# A minibinder interface with the ribosomal silencing factor RsfS

A helical tyrosine stands among leucines and a strand-borne tryptophan at this site on RsfS, a ribosomal silencing factor from a Deltaproteobacteria bacterium. Acidic side chains border these nonpolar groups. All structures here are models, and every effect on binding is computed from them rather than measured.

Target sequence: MAEILGRLADDKKALDILVMNLEGLTDIADYFVIVSGTGERHVRTIADGVREGMKEKEVRPAATEGYDEGRWVILDFQSVIVHIFLASLRELYDLESLWIEARKYRIKKENENIEVGNE

Starting binder, 94 residues: MLKLLKRLLKALKKKKKKYTLKFSKKEKEYLKKAAEIFKEEYPELVDESVEEAISKVLDSDGGDGDDVEVTLTLFQLIILAAFIQAAYVIYLSQ

Structure prediction before any mutation:
Amino acid sequence: MAEILGRLADDKKALDILVMNLEGLTDIADYFVIVSGTGERHVRTIADGVREGMKEKEVRPAATEGYDEGRWVILDFQSVIVHIFLASLRELYDLESLWIEARKYRIKKENENIEVGNE
Amino acid sequence: MLKLLKRLLKALKKKKKKYTLKFSKKEKEYLKKAAEIFKEEYPELVDESVEEAISKVLDSDGGDGDDVEVTLTLFQLIILAAFIQAAYVIYLSQ
């Protein structure tokens, strides 16, 4: 699921798509998918693309937060939580460091997963 | 400060609909100061969801400045932990 969600975000030109594996660290989710948008409208467009793509698979988020502001949108797909940030807000809060032990993978165009910053 | 962050991360070990946490007078004062610094240094980056999570802590009143119990959603707790981490980093860079 995490890779599908990351790919849906990429289809809407999301930047810096990162997957965090939280298994064994917390029960709140199996993965975080963290992406960046260039502006509030772009963040909302990414969120729309993710929700619409998952709706075609008959999956809806259990909760949505922050959509109207478009600065930090959270989509809770239960096993995966998607975080869609304004790039500057992502840098400020550094959500990725809250679970520094988590394995991290970057999603690239053409679908090679590259482990990032977890050594 | 790091003790507060570690307490929030420990609470985040289990998924719940609601989290009830205690915040001391000192922890509330830290959050208030951190929020003021964020508004001064990063006014365009203050998010409504972030302000709402902080306000749940700051607006809860024990009546005399003692510890308060605050009920947070999962997202409010994640947001608060990220804010505290960011504030700690910014405070150290001052």
């Amino acid at each position: 699921m995490a890779e599908i969600l990351g790919r849906l975000a990429d289809d809407k030109k999301a930047l810096d798509i990162l997957v965090m594996n939280l298994e064994g660290l917390t029960d709140i989710a199996d993965y975080f998918v963290i992406v960046s948008g260039t502006g509030e409208r772009h963040v909302r467009t990414i969120a729309d693309g993710v929700r619409e793509g998952m709706k075609e698979k008959e999956v809806r988020p259990a909760a949505t937060e922050g959509y109207d502001e478009g600065r930090w949108v959270i989509l809770d797909f239960q096993s995966v939580i998607v975080h869609i940030f304004l790039a500057s807000l992502r840098e400020l809060y550094d959500l990725e460091s809250l679970w520094i032990e988590a394995r991290k993978y970057r999603i690239k165009k053409e679908n090679e997963n590259i482990e990032v910053g977890n050594e | 400060m790091l003790k507060l962050l570690k307490r929030l991360l420990k609470a985040l070990k289990k998924k719940k609909k609601k989290y009830t946490l205690k915040f001391s007078k000192k922890e509330k004062e830290y959050l208030k100061k951190a929020a003021e610094i964020f508004k001064e240094e990063y006014p365009e980056l203050v998010d409504e969801s972030v302000e709402e999570a902080i306000s749940k802590v700051l607006d809860s009143d024990g009546g005399d400045g003692d510890d308060v119990e605050v009920t947070l959603t999962l997202f409010q707790l994640i947001i608060l932990a990220a804010f505290i981490q960011a504030a700690y980093v910014i405070y150290l860079s001052q």

In the starting model, binder helix 4 lies across target Trp72, Tyr93 and Leu98. Helix 1 and the following loop meet target Thr26 to Ile28, while helix 3 and the preceding loop approach target Glu65, Glu69 and Arg71. All mutations are in the binder, and each mutant is compared with its parent, the best design up to that point.

## Helix 3 and the binder loops

Should p.Val50Leu + p.Glu52Arg be made, recognition of the target is predicted to improve. In helix 3, Glu52 sits near the equally negative target Glu65, whereas Arg52 forms a salt bridge with it. Leu50 gives up the valine's contact with target Trp72 and only grazes Tyr93. Turning repulsion into attraction is the likelier source of the gain, although neither mutation is tested alone. This mutant becomes the parent.

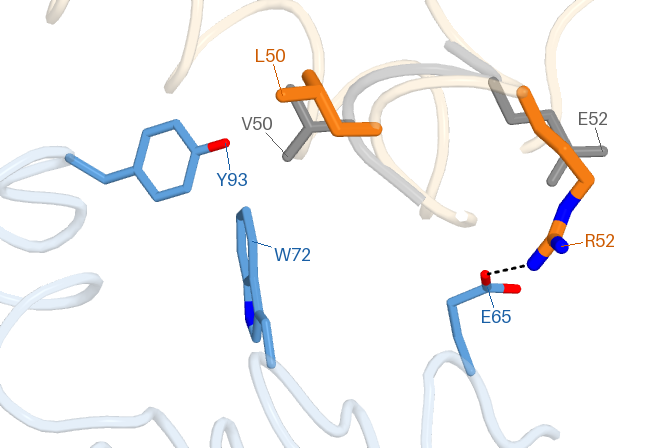
The p.Val50Leu + p.Glu52Arg sites with target Glu65, Trp72 and Tyr93, with old side chains in gray, new ones in orange and target residues in blue. These views use one predicted model apiece and draw its polar contacts as dashes; some don't hold up in repeat predictions, and the text doesn't count them.

Under p.Lys13Leu + p.Glu48Lys + p.Gln85Asn, the predicted affinity hardly moves. Positions 13 and 48 keep their backbone hydrogen bonds to target Asp27 and Glu69, respectively, and Lys48 removes a charge repulsion without forming a salt bridge. In helix 4, the shorter Asn85 hydrogen-bonds to target Ser97 instead of the backbone of Tyr93 and Asp94, apparently an even exchange. The parent stays.

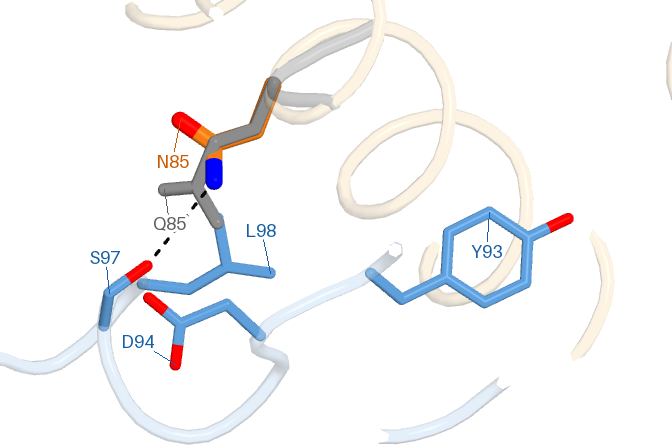
The p.Gln85Asn site with target Tyr93, Asp94, Ser97 and Leu98.

Were the binder to take on p.Lys15Arg + p.Glu40Lys + p.Val46Leu, the expected result would be essentially unchanged binding. Loop residue Arg15 retains the lysine's salt bridge to target Asp76 and contact with Ile28, adding a hydrogen bond to the Ile28 backbone. Position 40, in helix 2, has no lasting target contact in either form, and position 46 still bonds to target Arg71 through its backbone. None of these mutations is adopted here.

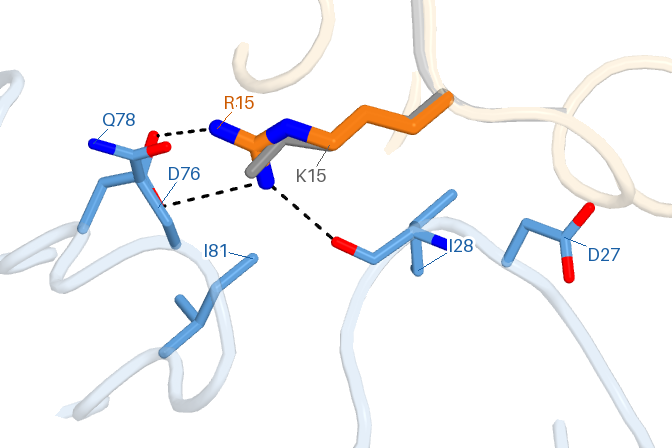
The p.Lys15Arg site with target Asp27, Ile28, Asp76, Gln78 and Ile81.

## Helix 4 and the aromatic patch

With p.Leu12Ser + p.Glu48Tyr + p.Ala82Met, the binder is expected to bind far less tightly. Ser12, in helix 1, keeps the backbone bond to target Thr26 but loses the leucine's nonpolar contacts with Ile28 and Trp99. Met82 extends beyond the alanine's partners, target Trp72 and Tyr93, to Phe85, Leu95 and Leu98, while Tyr48 keeps the backbone bond to Glu69. Lost burial at 12 or crowding at 82 could be responsible, and the mutant is discarded.

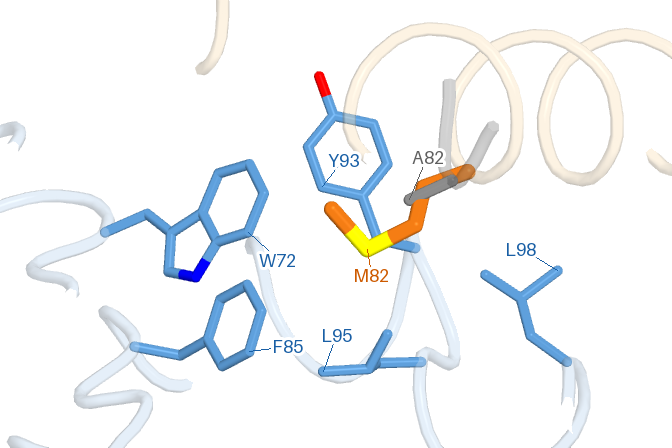
The p.Ala82Met site with target Trp72, Phe85, Tyr93, Leu95 and Leu98.

Should p.Ile79Thr + p.Ala82Glu + p.Phe83Tyr be made, modelled recognition deteriorates sharply. Thr79 still meets target Trp72 but no longer Ile74, and Tyr83 makes only slight contact with target Tyr93, where the phenylalanine rests against it. Glu82 places a carboxylate among target Trp72, Tyr93, Leu95 and Leu98. All three mutations make a nonpolar face of helix 4 more polar, probably at a cost in desolvation. The parent is retained.

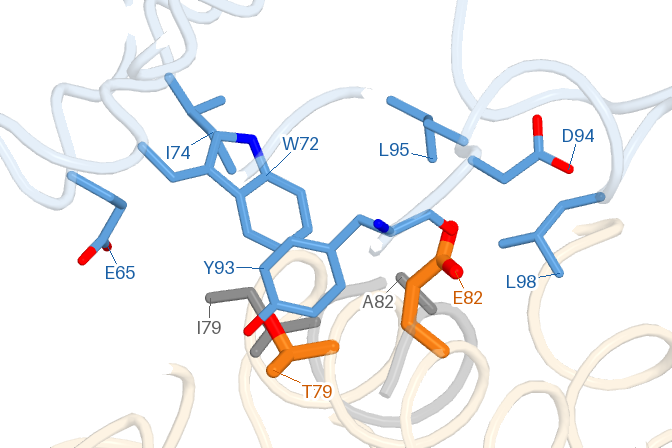
The p.Ala82Glu and p.Ile79Thr sites with target Glu65, Trp72, Ile74, Tyr93, Asp94, Leu95 and Leu98.

Under p.Leu5Ile + p.Glu48Asp + p.Ala86Leu, computed affinity stays about level. Position 5, in helix 1, loses only a marginal contact with target Leu98, and Asp48 preserves both the backbone bond and the charge repulsion with target Glu69. Leu86 reaches target Leu92 as well as Tyr93, but binder Phe38 loses Leu92, so one contact may simply replace another. The parent is unchanged.

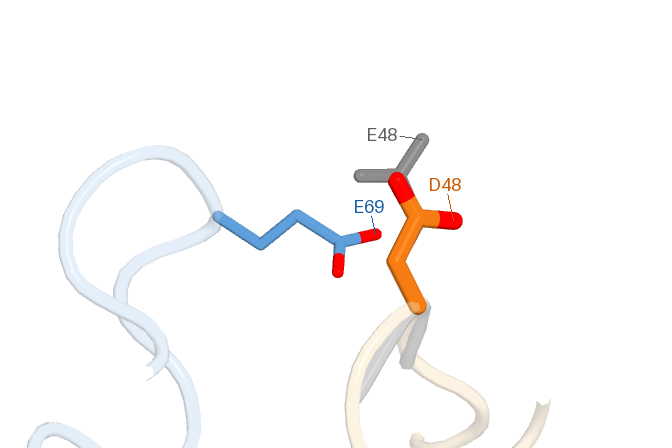
The p.Glu48Asp site with target Glu69.

Were the binder to acquire p.Lys13Leu + p.Phe83His, the predicted result would be a loss of binding. Leu13 keeps the backbone bond to target Asp27 and has already appeared in a neutral mutant, so suspicion falls on position 83. The smaller, more polar histidine scarcely reaches target Tyr93, and nearby binder Ile79 loses target Ile74. The pair is not kept.

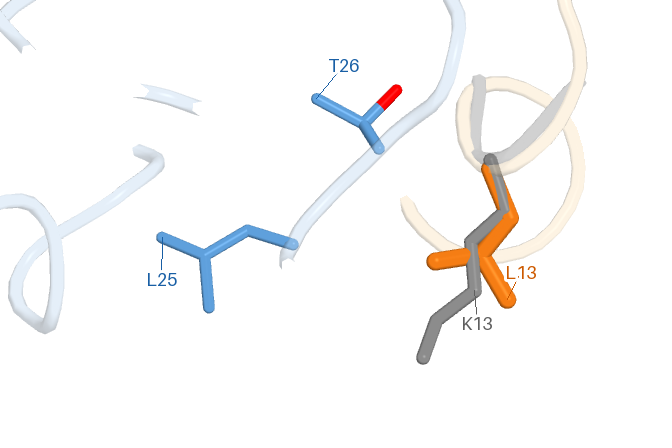
The p.Lys13Leu site with target Leu25 and Thr26.

## Helix 1 and the interface margins

With p.Leu12Val + p.Lys13Arg + p.Tyr42Trp, the binder is expected to bind less tightly. Arg13 maintains the backbone bond to target Asp27, and loop residue Trp42 contacts target Leu92 as the tyrosine does. Val12, like the earlier serine, fails to reach target Ile28 and Trp99. This suggests that position 12 needs length as well as hydrophobicity, though neither replacement is isolated. The parent stands.

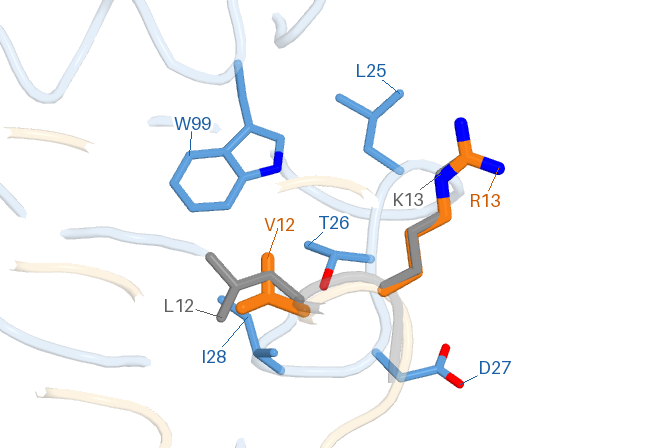
The p.Leu12Val and p.Lys13Arg sites with target Leu25, Thr26, Asp27, Ile28 and Trp99.

Should p.Glu48Lys + p.Gln85Asn be made, recognition is predicted to continue much as before. Lys48 again lies against target Glu69, and Asn85 again exchanges bonds to the target backbone for one to Ser97 while keeping Leu98. The same pair is neutral with or without p.Lys13Leu, implying that the leucine matters little. The parent carries on.

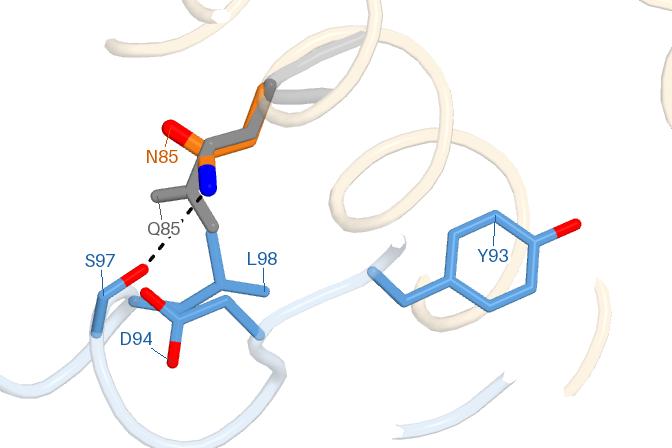
The p.Gln85Asn site with target Tyr93, Asp94, Ser97 and Leu98.

Under p.Lys15Arg + p.Asp47Pro + p.Leu50Val, predicted affinity moves upward. Loop residue Pro47 removes a negative charge near target Glu69 and sets its ring against Arg71 and Leu89. The restored Val50 regains target Trp72 and Tyr93, and Arg15 adds its bond to the target Ile28 backbone. The backbone of binder Leu45 gains a bond to Tyr93 as that of Val46 loses one to Arg71. Because Arg15 earlier belongs to a neutral mutant, positions 47 and 50 are the more plausible contributors. All three mutations enter the new parent.

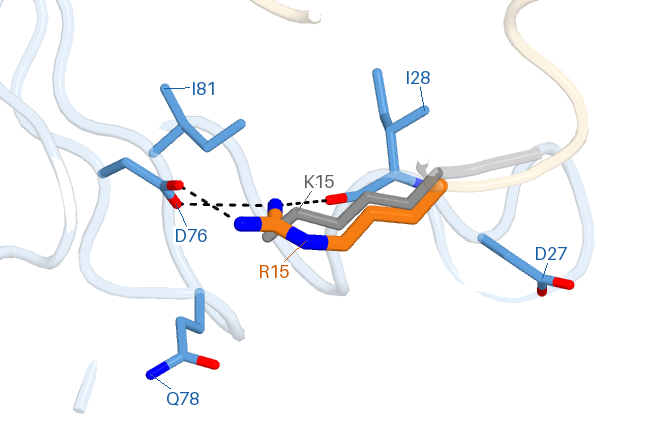
The p.Lys15Arg site with target Asp27, Ile28, Asp76, Gln78 and Ile81.

## Helix 4 and the target strands

Were the binder to take on p.Lys13Pro + p.Glu48Leu + p.Ile78Leu, the computed result would be a severe loss of binding. Ile78 lightly touches target Ile28, Phe32, Ile81, His83 and Leu95, whereas Leu78 settles against Phe32 and Trp99. Positions 13 and 48 keep their backbone bonds. These contacts do not explain the loss, although proline may strain helix 1 or the differently branched leucine may fit poorly. The mutant is rejected.

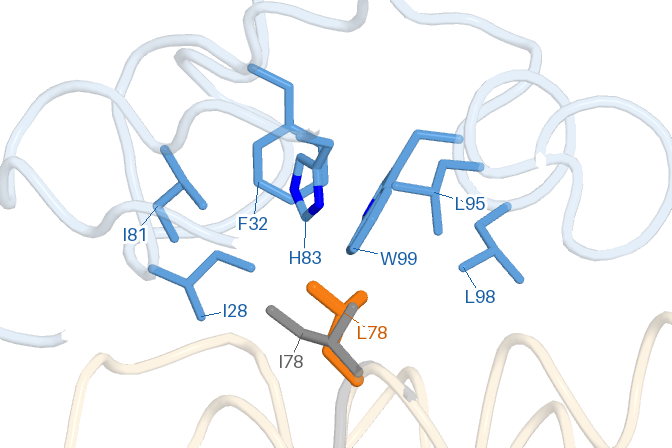
The p.Ile78Leu site with target Ile28, Phe32, Ile81, His83, Leu95, Leu98 and Trp99.

With p.Phe75Leu + p.Gln85Lys, the binder is expected to bind about as tightly. Leu75 covers the same target residues as the phenylalanine, Ala63 to Glu65, Ile74 and Asp76, so the ring seems dispensable. Lys85 replaces a bond to the target Asp94 backbone with a salt bridge to that residue and a hydrogen bond to Ser97. Such polar contacts compete with water, which may limit their value. The parent remains.

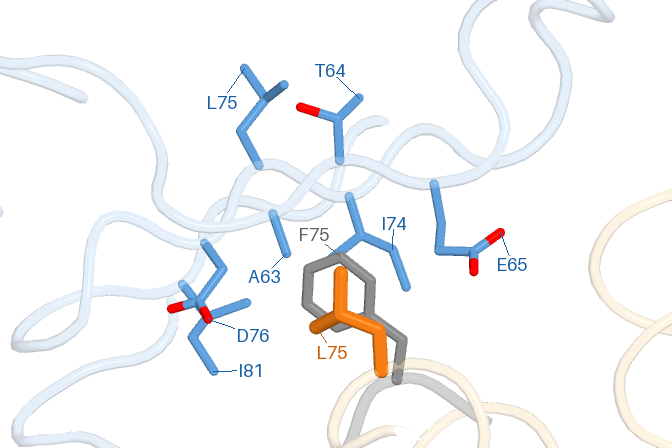
The p.Phe75Leu site with target Ala63, Thr64, Glu65, Ile74, Leu75, Asp76 and Ile81.

Should p.Leu45Met + p.Val46Leu + p.Phe75Ser be made, predicted recognition improves. The flexible Met45 adds target Ser88 to its contacts with Leu89 and Leu92, while Leu46, like the valine, only brushes target Tyr93. Ser75 abandons all of the phenylalanine's contacts except target Glu65. Elsewhere, binder Lys13 bonds to the target Leu25 backbone, Arg15 meets Gln78, and Ala82 meets Trp72. A small polar residue may suit the acidic surroundings of position 75 and let the binder settle, but individual contributions are unresolved. This mutant becomes the parent.

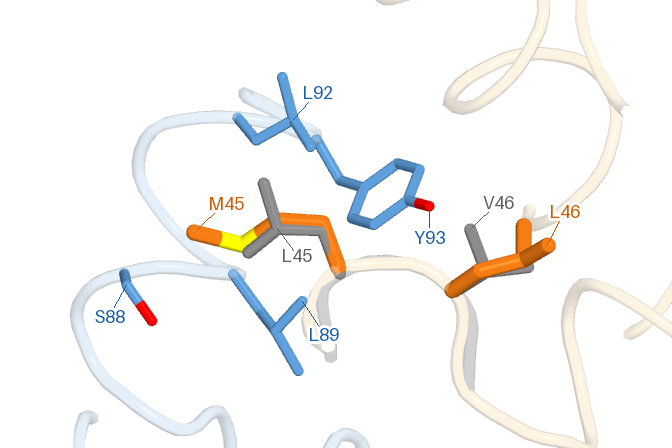
The p.Leu45Met and p.Val46Leu sites with target Ser88, Leu89, Leu92 and Tyr93.

## The acidic border

Under p.Arg15Gln + p.Val50Asp, modelled affinity moves downward. Gln15 keeps the bond to the target Ile28 backbone but, being uncharged, loses the salt bridge to Asp76. Asp50 hydrogen-bonds to target Tyr93, yet loses Trp72 and brings a charge to the aromatic patch. Either change could account for the decline, and neither is adopted.

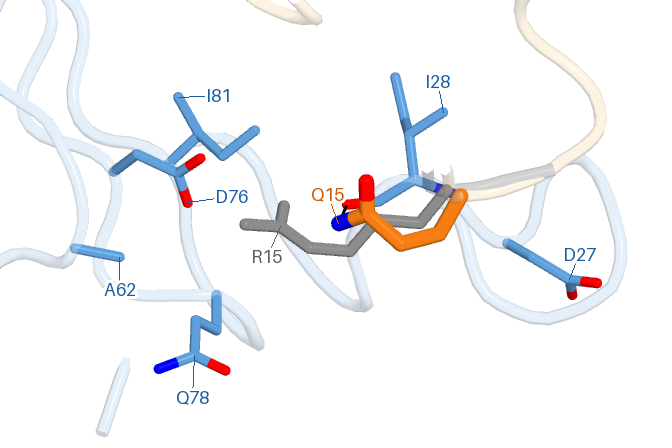
The p.Arg15Gln site with target Asp27, Ile28, Ala62, Asp76, Gln78 and Ile81.

Were the binder to acquire p.Lys14Asp + p.Glu44Asp, no appreciable change in binding would be predicted. Asp14 turns a salt bridge with target Asp27 into a pairing of negative charges, while loop position 44 stays at the fringe of target Arg71 and Leu89. The contacts do not explain this tolerance, though solvent may screen the charges at position 14. The parent is kept.

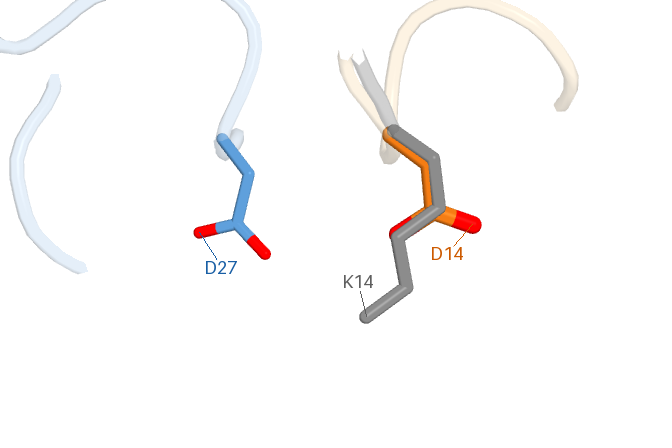
The p.Lys14Asp site with target Asp27.

With p.Glu48Arg + p.Ala81Glu, the binder is expected to bind roughly as tightly. Arg48 removes the repulsion with target Glu69 and keeps the backbone bond, but forms no salt bridge. Glu81 lies against target Leu98, which the alanine hardly reaches, suggesting that this position in helix 4 has room for a longer, charged side chain. Neither mutation is carried forward.

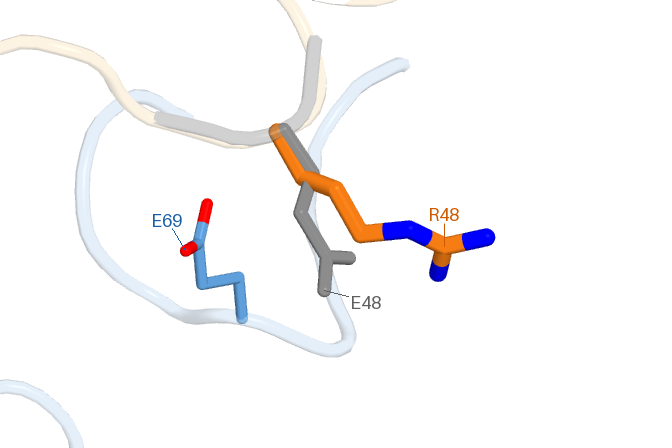
The p.Glu48Arg site with target Glu69.

Should p.Lys13Arg + p.Glu48Ile be made, recognition is expected to remain essentially unaltered. Arg13 loses the lysine's bond to the target Leu25 backbone but keeps the backbone bond to Asp27. Ile48 likewise keeps its backbone bond to target Glu69. Both positions appear to contribute mainly through the main chain, and the parent stays.

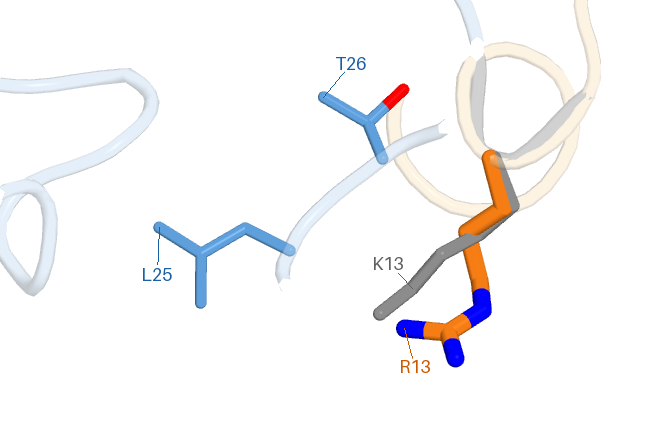
The p.Lys13Arg site with target Leu25 and Thr26.

Under p.Lys13Tyr + p.Ser49Tyr + p.Phe83Ile, predicted affinity falls steeply. Tyr13 loses the bond to target Leu25, while Ile83 still contacts target Tyr93. In helix 3, Tyr49 extends past the serine's partner, target Glu65, to Gly66 and Trp72, bonding to the Trp72 backbone. Binder Arg52 meanwhile loses its salt bridge to Glu65, and Val50 loses Tyr93. The bulky ring may displace helix 3, although the other mutations could contribute. The mutant is set aside.

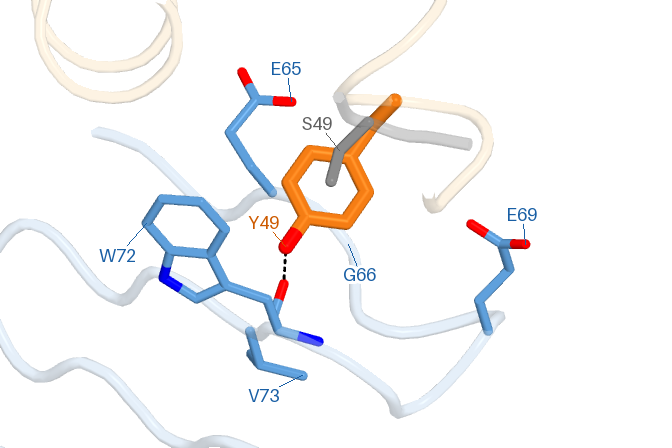
The p.Ser49Tyr site with target Glu65, Gly66, Glu69, Trp72 and Val73.

## The complete interface

The best design carries p.Lys15Arg + p.Leu45Met + p.Val46Leu + p.Asp47Pro + p.Glu52Arg + p.Phe75Ser. It is predicted to bind far better than the starting binder, with a confidently modelled interface.

Final binder: MLKLLKRLLKALKKRKKKYTLKFSKKEKEYLKKAAEIFKEEYPEMLPESVERAISKVLDSDGGDGDDVEVTLTLSQLIILAAFIQAAYVIYLSQ

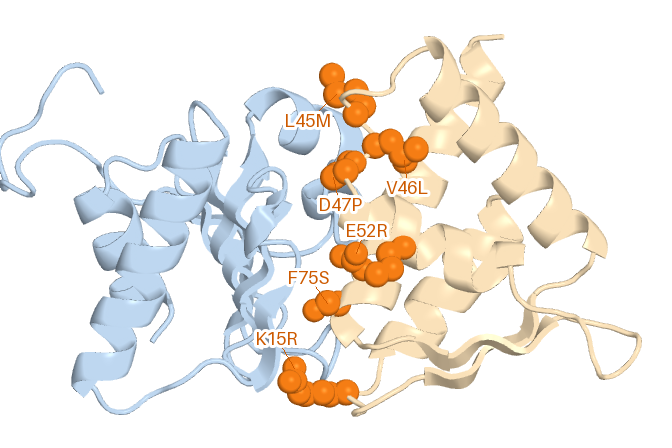
The whole final complex, with the target in pale blue, the binder in pale orange and side chains that differ from the start as orange spheres.

Although the mutations come in groups, the predictions consistently favor a closely fitted nonpolar center. Binder Val50, Ile79, Ala82 and Phe83 cover target Trp72 and Tyr93, Met45 and Pro47 meet the helix bearing target Leu89, and Leu12 reaches target Ile28 and Trp99. At the border, they favor positive side chains at binder positions 15 and 52, opposite target Asp76 and Glu65, and accept a small serine at 75. Binder positions 14, 48 and 85 tolerate varied side chains, as does 13 within limits.

The models argue against shortening binder Leu12, enlarging Ser49 or Ala82, replacing Phe83, and adding polarity or charge at 50, 79 or 82. Proline at 13 and leucine at 78 also warrant caution. Overall, the predictions favor nonpolar side chains of the right size on the target's aromatic patch, flanked by positive charges that pair with its Glu65 and Asp76.